# Editing a minibinder against a VOC family protein

The target is a VOC family protein from a Chloroflexota bacterium: MPDTQPVPEGYATITPYLVVTDAPAYLDFLANAFDAVERMRMEMPDGEIGHAEVEIGDSVVMVSDATPPEFPPTIAQMHVYVEDVDSTFVVAVKAGATAVADPEDQPYGDRIARIVDPSGNRWSIATHIEDVDMDELARQMAEGEEG

The starting design is a 64-residue minibinder: MKKISISIILQPLKRFSKRLKDYPNGIGIVTLPKEIFESEEEIKEFVKAFKKAKKGANVELIIR

Modelled complex:
């Protein structure tokens, strides 16, 4: 008769909680860059975000406004898989991110770009483009040129 | 994971309501898109639960 889930429906075991500068603008950034879909927003009377939650793909991300010095912005490093890293990278930069590394294919089958978002959090943005044979990868790395 | 449990949305309301005490004349706003609800009945159940959970806190609920 267990009807209470320790990990509630709609959440994974781990949920990122990003404390950010200018959370209303940051929520717009997530929507524009990653197609984040807002689940809720709790605004303080002055317009600051006390708590908000968005979905990016199958994951929930929590967001709130920083209140320094007690609660400074987080320094997070996020990794996100997307359908098309090339278009997501372009859109993220247009939405206010700073490009760190343009999209590039990696030998392990991901195409990866890197950005810093408007609040200073870092993101690697990836599209998995190939399931690489581990024996083939190991051979390529040992030889240095064969692909 | 596409649909959240509506009752879990009320969990952060307790913490949020506590913070509202720092704004004695202000109104907090909770906004939810109607797309997270499957039916009008689910909305009505949530509104009832929200009113109970917020108690006397000065907070408005917007579903749009």
């Amino acid at each position: 008769m267990p009807d209470t889930q320790p990990v509630p429906e709609g959440y994974a075991t781990i949920t990122p909680y990003l404390v950010v500068t200018d959370a209303p603008a940051y929520l717009d950034f997530l929507a524009n860059a990653f197609d984040a879909v807002e689940r809720m927003r709790m605004e303080m009377p002055d317009g600051e975000i006390g708590h908000a939650e968005v979905e990016i793909g199958d994951s929930v991300v929590m967001v709130s406004d920083a209140t320094p010095p007690e609660f400074p912005p987080t320094i997070a490093q996020m990794h996100v898989y997307v359908e098309d890293v090339d278009s997501t990278f372009v859109v993220a930069v247009k939405a206010g991110a700073t490009a760190v590394a343009d999209p590039e294919d990696q030998p392990y089958g991901d195409r990866i770009a890197r950005i810093v978002d408007p609040s200073g959090n870092r993101w690697s943005i990836a599209t998995h483009i190939e399931d690489v044979d581990m024996d083939e990868l190991a051979r390529q790395m040992a030889e240095g040129e064969e692909g | 994971m596409k649909k959240i449990s509506i009752s879990i949305i009320l969990q952060p309301l307790k913490r949020f309501s506590k913070r509202l005490k720092d704004y004695p004349n202000g109104i907090g706003i909770v906004t939810l898109p109607k797309e997270i609800f499957e039916s009008e009945e689910e909305i009505k159940e949530f509104v009832k639960a929200f009113k109970k959970a917020k108690k006397g806190a000065n907070v408005e609920l917007i579903i749009r």

The site centered on a methionine-rich target strand, from Val37 to Glu43, and the following loop, including Met44, Pro45 and Asp46. The binder paired a strand with this stretch through backbone hydrogen bonds and laid a helix across its methionines.

All structures and binding changes here were computed, and none was checked by experiment. Each mutant was built on, and compared with, the best design so far, called the reference.

## 1. Binder positions 12 and 31

The first mutant changed proline 12 to tyrosine and threonine 31 to aspartate. Pro12 had touched the target's Met40, Met42 and His51, while Thr31 paired with the backbone of its Arg41.

The combination was predicted to be neutral, so the reference stayed. Tyr12 traded Met40 for the target's Tyr17, and Asp31 kept the backbone bond, which needs no particular side chain.

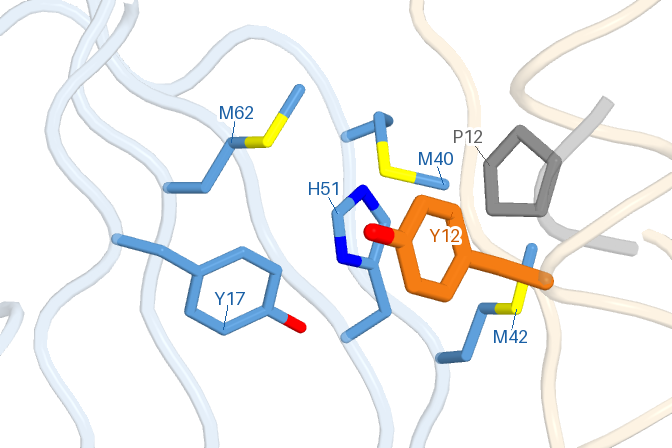
Proline 12 to tyrosine, with the old side chain gray, the new one orange, and target residues including Tyr17, Met42 and His51 blue. Throughout, dashed lines are the polar contacts of just the one model drawn; the text goes by what most predictions agree on, which may be fewer bonds.

## 2. Binder position 33

Next came proline 33 to asparagine, at a strand position resting against the target's Glu38 and Arg39.

Predicted binding was much stronger, and this became the reference. Asn33 hydrogen-bonded to the Glu38 backbone and formed a backbone-to-backbone bond with Arg39. Proline has no amide hydrogen to donate, so replacing it probably let the strand pairing extend.

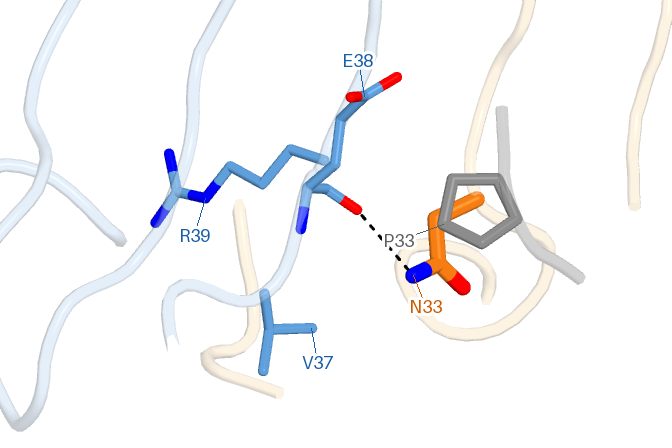
Proline 33 to asparagine, beside the target's Val37, Glu38 and Arg39.

## 3. Binder positions 29 and 32

This mutant combined isoleucine 29 to lysine with leucine 32 to isoleucine. Ile29 had paired with the target's Glu43 backbone, and Leu32 lay against its Met40.

The pair was predicted to improve binding, and both edits were carried forward. Lys29 kept the backbone bond and added packing against Glu43, while Ile32 still met Met40. Lysine may suit an acidic neighbor, and isoleucine favors strands, but this comparison could not divide the credit.

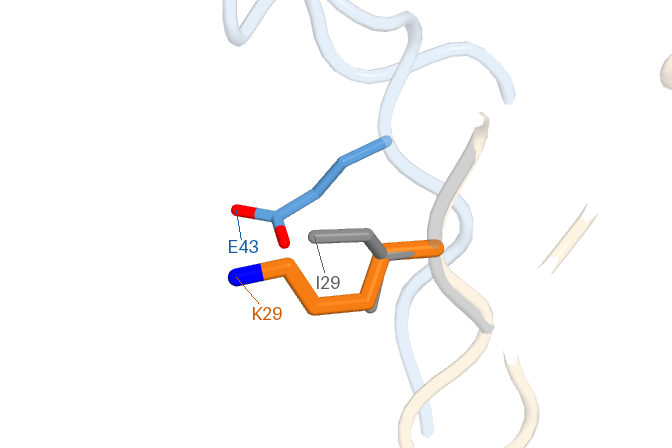
Isoleucine 29 to lysine, next to the target's Glu43.

## 4. Binder positions 16 and 20

The helix received phenylalanine 16 to histidine and leucine 20 to methionine. Phe16 had covered the target's Met42, Glu43 and Met44, and Leu20 touched its Pro45.

The mutant underperformed badly in silico. His16 lost Glu43 but hydrogen-bonded to the target's Gly50 backbone, and Met20 reached Met42, Met44 and Pro45. A polar ring may fit this greasy patch poorly, though either edit could have been responsible.

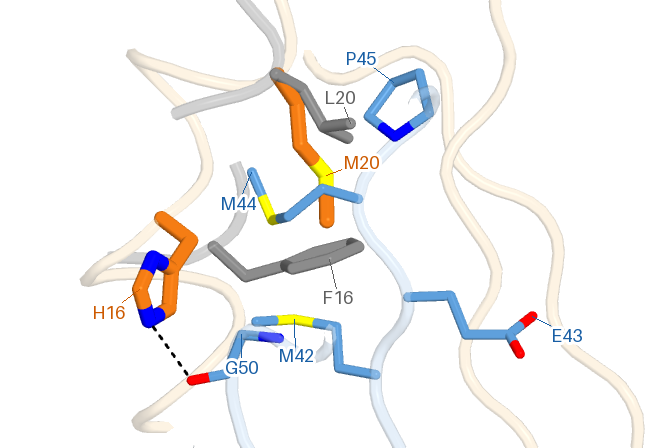
Phenylalanine 16 to histidine and leucine 20 to methionine, near the target's Met42, Met44, Pro45 and Gly50.

## 5. Binder position 27

Isoleucine 27 to methionine altered a loop residue that only grazed the target's Pro45.

Predicted binding was weaker. Met27 merely brushed Met44 and Pro45, and the binder's Leu13 lost contact with the target's Met42. Ile27 may help support the binder's own shape.

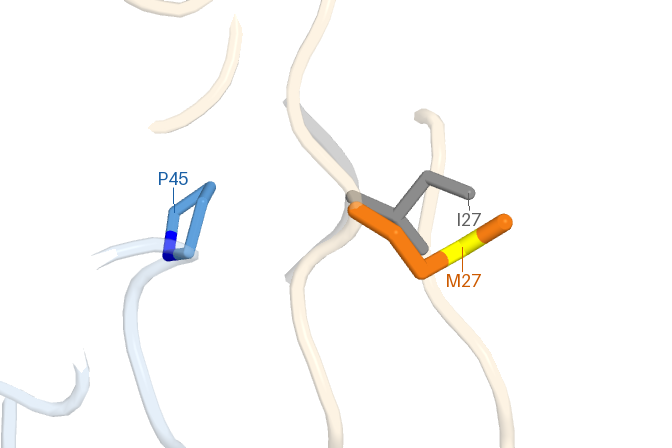
Isoleucine 27 to methionine, by the target's Pro45.

## 6. Binder position 32

Isoleucine 32 to leucine restored the original residue at a position contacting the target's Met40.

The reversal was predicted to be deleterious. Leu32 still touched Met40, but the binder's Lys2 and Leu13 lost contacts. Isoleucine therefore probably contributed to mutant 3's gain, perhaps by steadying the strand.

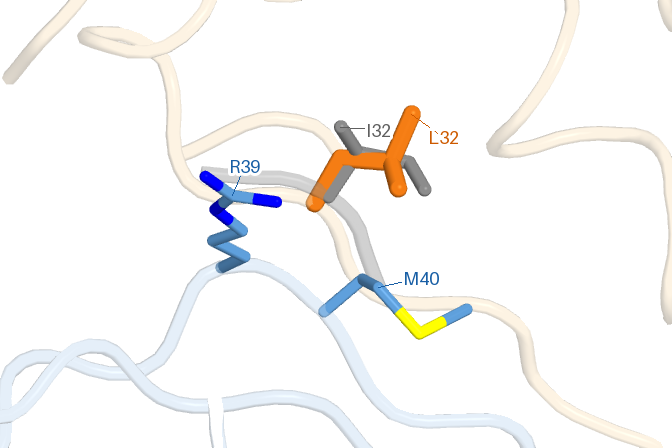
Isoleucine 32 to leucine, alongside the target's Arg39 and Met40.

## 7. Binder positions 23 and 27

Here the edits were tyrosine 23 to histidine and isoleucine 27 to threonine. Tyr23 had lain over the target's Met44, Pro45 and Asp46, hydrogen-bonding to the last, while Ile27 skimmed Pro45.

Together they were predicted to impair binding. His23 kept Met44 and Pro45 but lost Asp46, and Thr27 remained peripheral. Histidine's shorter reach is one plausible cause.

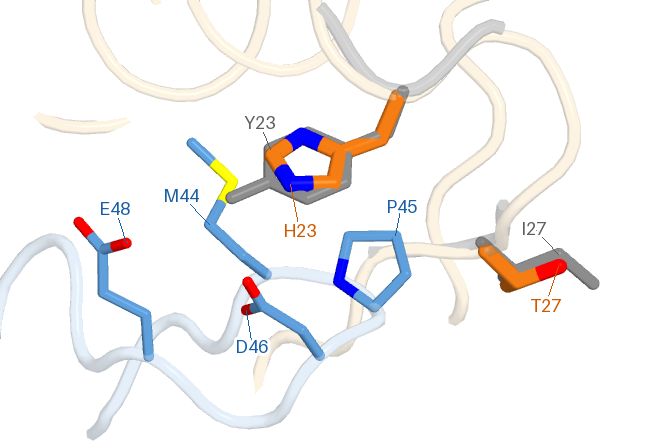
Tyrosine 23 to histidine and isoleucine 27 to threonine, around the target's Met44, Pro45 and Asp46.

## 8. Binder positions 12 and 19

This mutant paired proline 12 to arginine with arginine 19 to lysine. Pro12 had contacted the target's Met42 and His51, while Arg19 touched its Met44 and formed a salt bridge with Glu48.

It outperformed the reference in silico and replaced it. Arg12 kept proline's contacts, adding a hydrogen bond to the target's Tyr11 and a salt bridge to its Glu53. Lys19 exchanged Glu48 for a hydrogen bond to the Gly50 backbone. Arginine's long, charged side chain plausibly helped, although neither edit was tested alone.

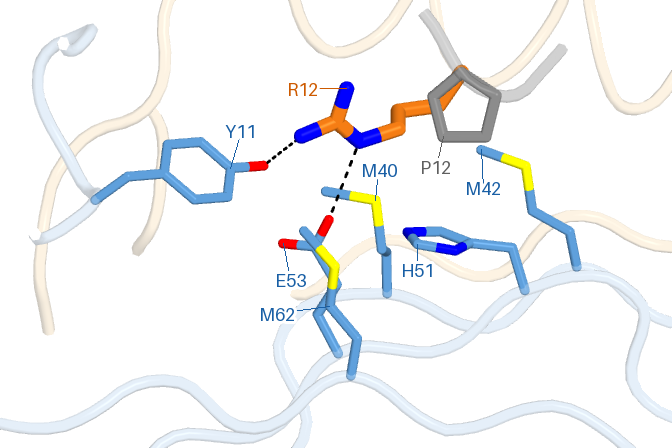
Proline 12 to arginine, among target residues including Tyr11, Met42, His51 and Glu53.

## 9. Binder position 28

Glycine 28 to alanine added a methyl group where the binder's strand passed lightly over the target's Glu43, Met44 and Pro45.

Binding was predicted to weaken. Ala28 packed against Met42 and Met44, but the binder's Lys19 lost Met44 and its Lys29 stopped packing against Glu43. Even a methyl may displace neighbors here.

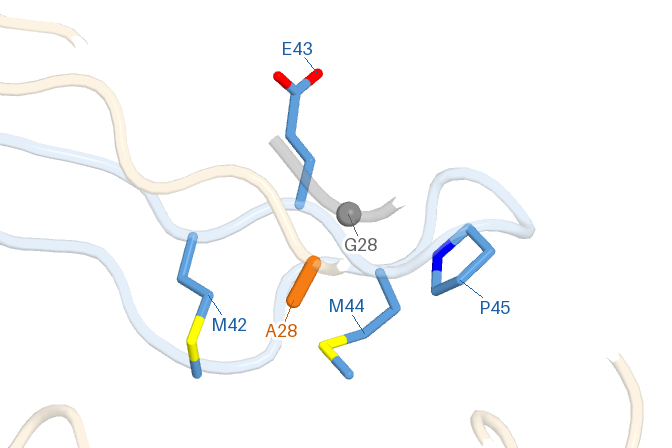
Glycine 28 to alanine, facing the target's Met42 through Pro45.

## 10. Binder position 16

Phenylalanine 16 to methionine replaced the ring covering the target's Met42, Glu43 and Met44.

This edit was predicted to impair binding. Met16 touched the same residues, but the binder's Lys19 lost its bond to the target's Gly50. A rigid, nonpolar ring probably fills this spot better than a flexible chain.

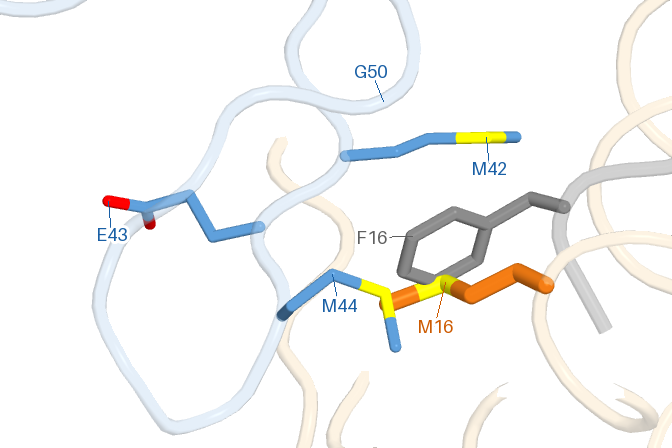
Phenylalanine 16 to methionine, with the target's Met42, Glu43, Met44 and Gly50.

## 11. Binder positions 12 and 23

Arginine 12 to glycine was joined by tyrosine 23 to arginine. Arg12 had engaged the target's Tyr11, Met42, His51 and Glu53, and Tyr23 its Met44–Asp46 loop.

Predicted binding was far weaker. Gly12 retained only a glancing contact with Met42, while Arg23 formed salt bridges with the target's Asp46 and Glu48. These apparently could not offset losing both the Arg12 side chain and the tyrosine ring.

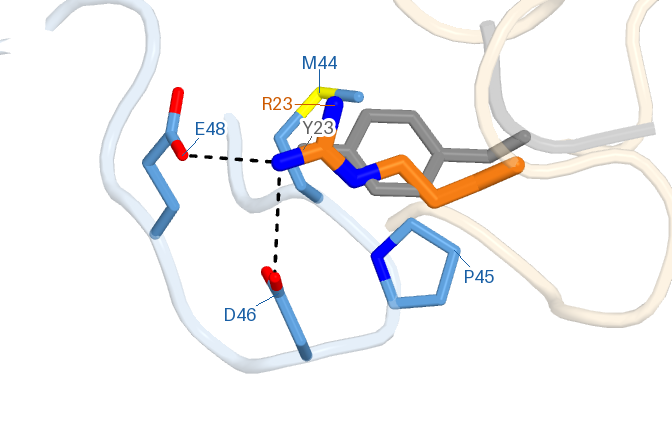
Tyrosine 23 to arginine, near the target's Met44, Pro45, Asp46 and Glu48.

## 12. Binder positions 20 and 28

The edits were leucine 20 to valine and glycine 28 to alanine. Leu20 had rested on the target's Met44 and Pro45, which Gly28 only brushed.

The mutant underperformed in silico. The shorter Val20 lost Pro45, Ala28 met both residues, and the binder's Lys19 again lost Met44. Since Ala28 alone had been unfavorable, valine's share was unclear.

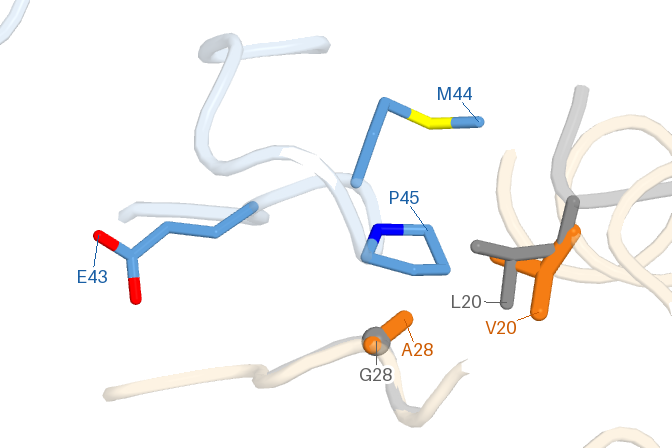
Glycine 28 to alanine and leucine 20 to valine, beside the target's Glu43, Met44 and Pro45.

## 13. Binder position 32

Isoleucine 32 to aspartate changed a residue that, in this reference, only lightly touched the target's Arg39 and Met40.

The edit was predicted to be strongly deleterious, and the binder could not be placed reliably. With no trustworthy contacts to read, one guess is that a charged residue with little strand preference disrupted the binder's structure.

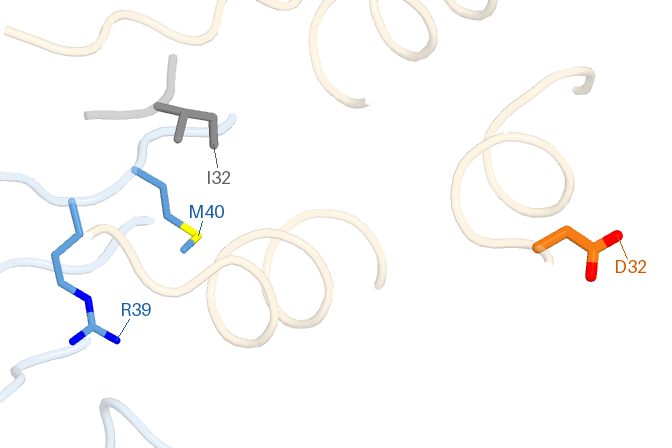
Isoleucine 32 to aspartate, overlaid on the reference pose by the target's Arg39 and Met40.

## 14. Binder positions 8 and 23

This mutant carried isoleucine 8 to phenylalanine and tyrosine 23 to glutamine. Ile8 had touched the target's Pro8 and Tyr11, while Tyr23 covered its Met44–Asp46 loop.

Predicted binding was weaker. Phe8 lost Tyr11, whereas Gln23 kept the loop contacts and added a bond to the Asp46 backbone. Either the bulkier residue at 8 or the missing ring at 23 could explain the decline.

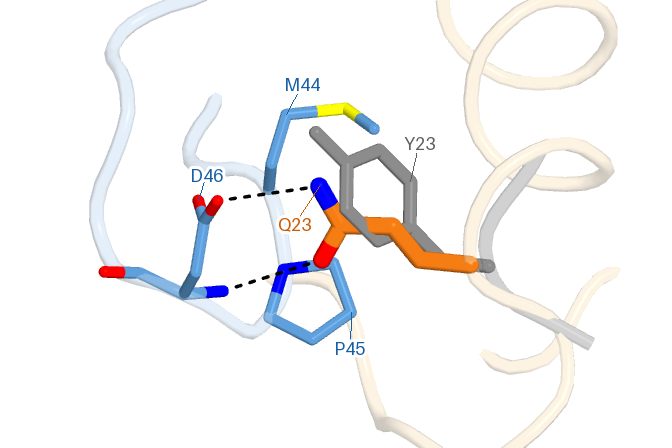
Tyrosine 23 to glutamine, against the target's Met44, Pro45 and Asp46.

## 15. Binder positions 32 and 36

Isoleucine 32 to valine accompanied isoleucine 36 to alanine. Ile32 had grazed the target's Arg39 and Met40, and Ile36 leaned on Arg39.

The pair was predicted to impair binding severely. Val32 packed against Met40, but Ala36 had no lasting contact. The binder's N-terminal residues found new backbone bonds to Arg39, while its Arg12 lost the target's Tyr11 and Glu53. Trimming both side chains may have rearranged the interface.

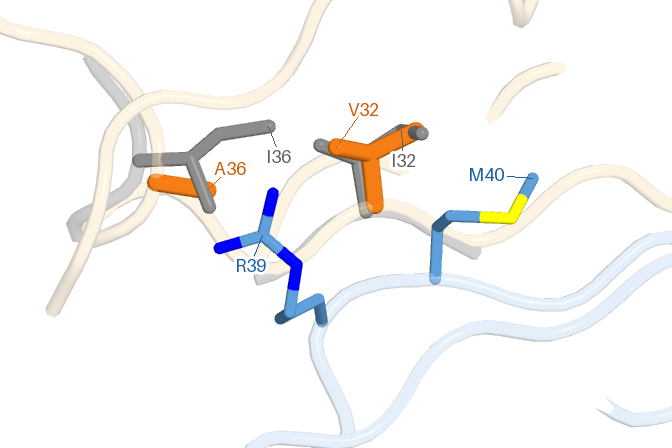
Isoleucine 32 to valine and isoleucine 36 to alanine, near the target's Arg39 and Met40.

## 16. Binder positions 16 and 23

Phenylalanine 16 to methionine was combined with tyrosine 23 to arginine. The two rings had together spanned the target's Met42 through Asp46.

Predicted binding fell sharply. Met16 kept its partners, while Arg23 lost Asp46 and formed a salt bridge with the target's Glu48. The binder's Lys19 lost both Met44 and Gly50. The drop exceeded that for Met16 alone, suggesting Arg23 added a cost of its own.

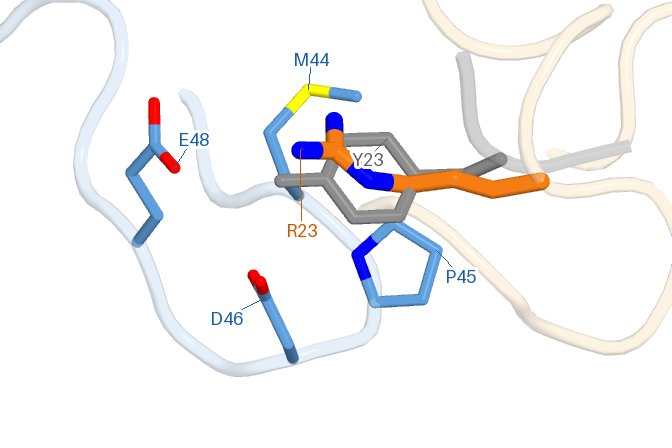
Tyrosine 23 to arginine, with the target's Met44, Pro45, Asp46 and Glu48.

## What this target wants

The best design was mutant 8, which carried Arg12, Lys19, Lys29, Ile32 and Asn33. Its predicted binding was far stronger than the starting design's, with a confidently modelled interface.

Its sequence was: MKKISISIILQRLKRFSKKLKDYPNGIGKVTINKEIFESEEEIKEFVKAFKKAKKGANVELIIR

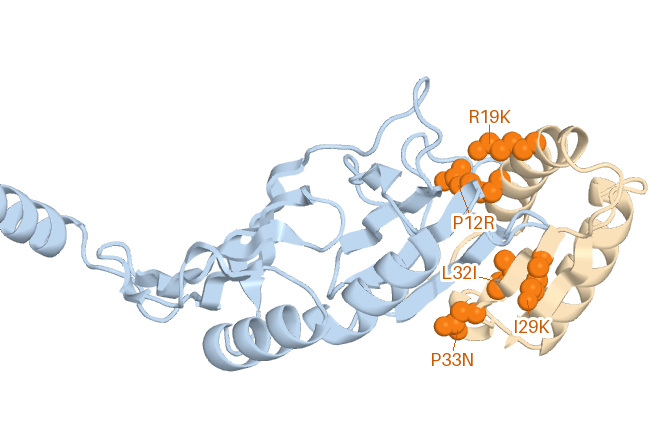
The final complex, with the target pale blue, the binder pale orange, and side chains that differ from the start as orange spheres.

The predictions favor a binder strand that pairs with the target's Glu43, Arg41 and Arg39 through positions 29, 31 and 33. Asparagine in place of proline at 33 gave the clearest gain. Isoleucine was preferred at 27 and 32, and glycine at 28, despite their light contacts.

Over the target's Met42–Asp46 stretch, the predictions favor phenylalanine at binder position 16 and probably tyrosine at 23. Arginine at 12, reaching the target's Tyr11 and Glu53, also looks useful. Like the lysines at 19 and 29, however, it was only tested with other edits, as were replacements for the nonpolar Ile8, Leu20 and Ile36.

The predictions argue against aspartate at 32, a methyl at 28, trimming 32 and 36 together, and trading the tyrosine ring at 23 for salt bridges.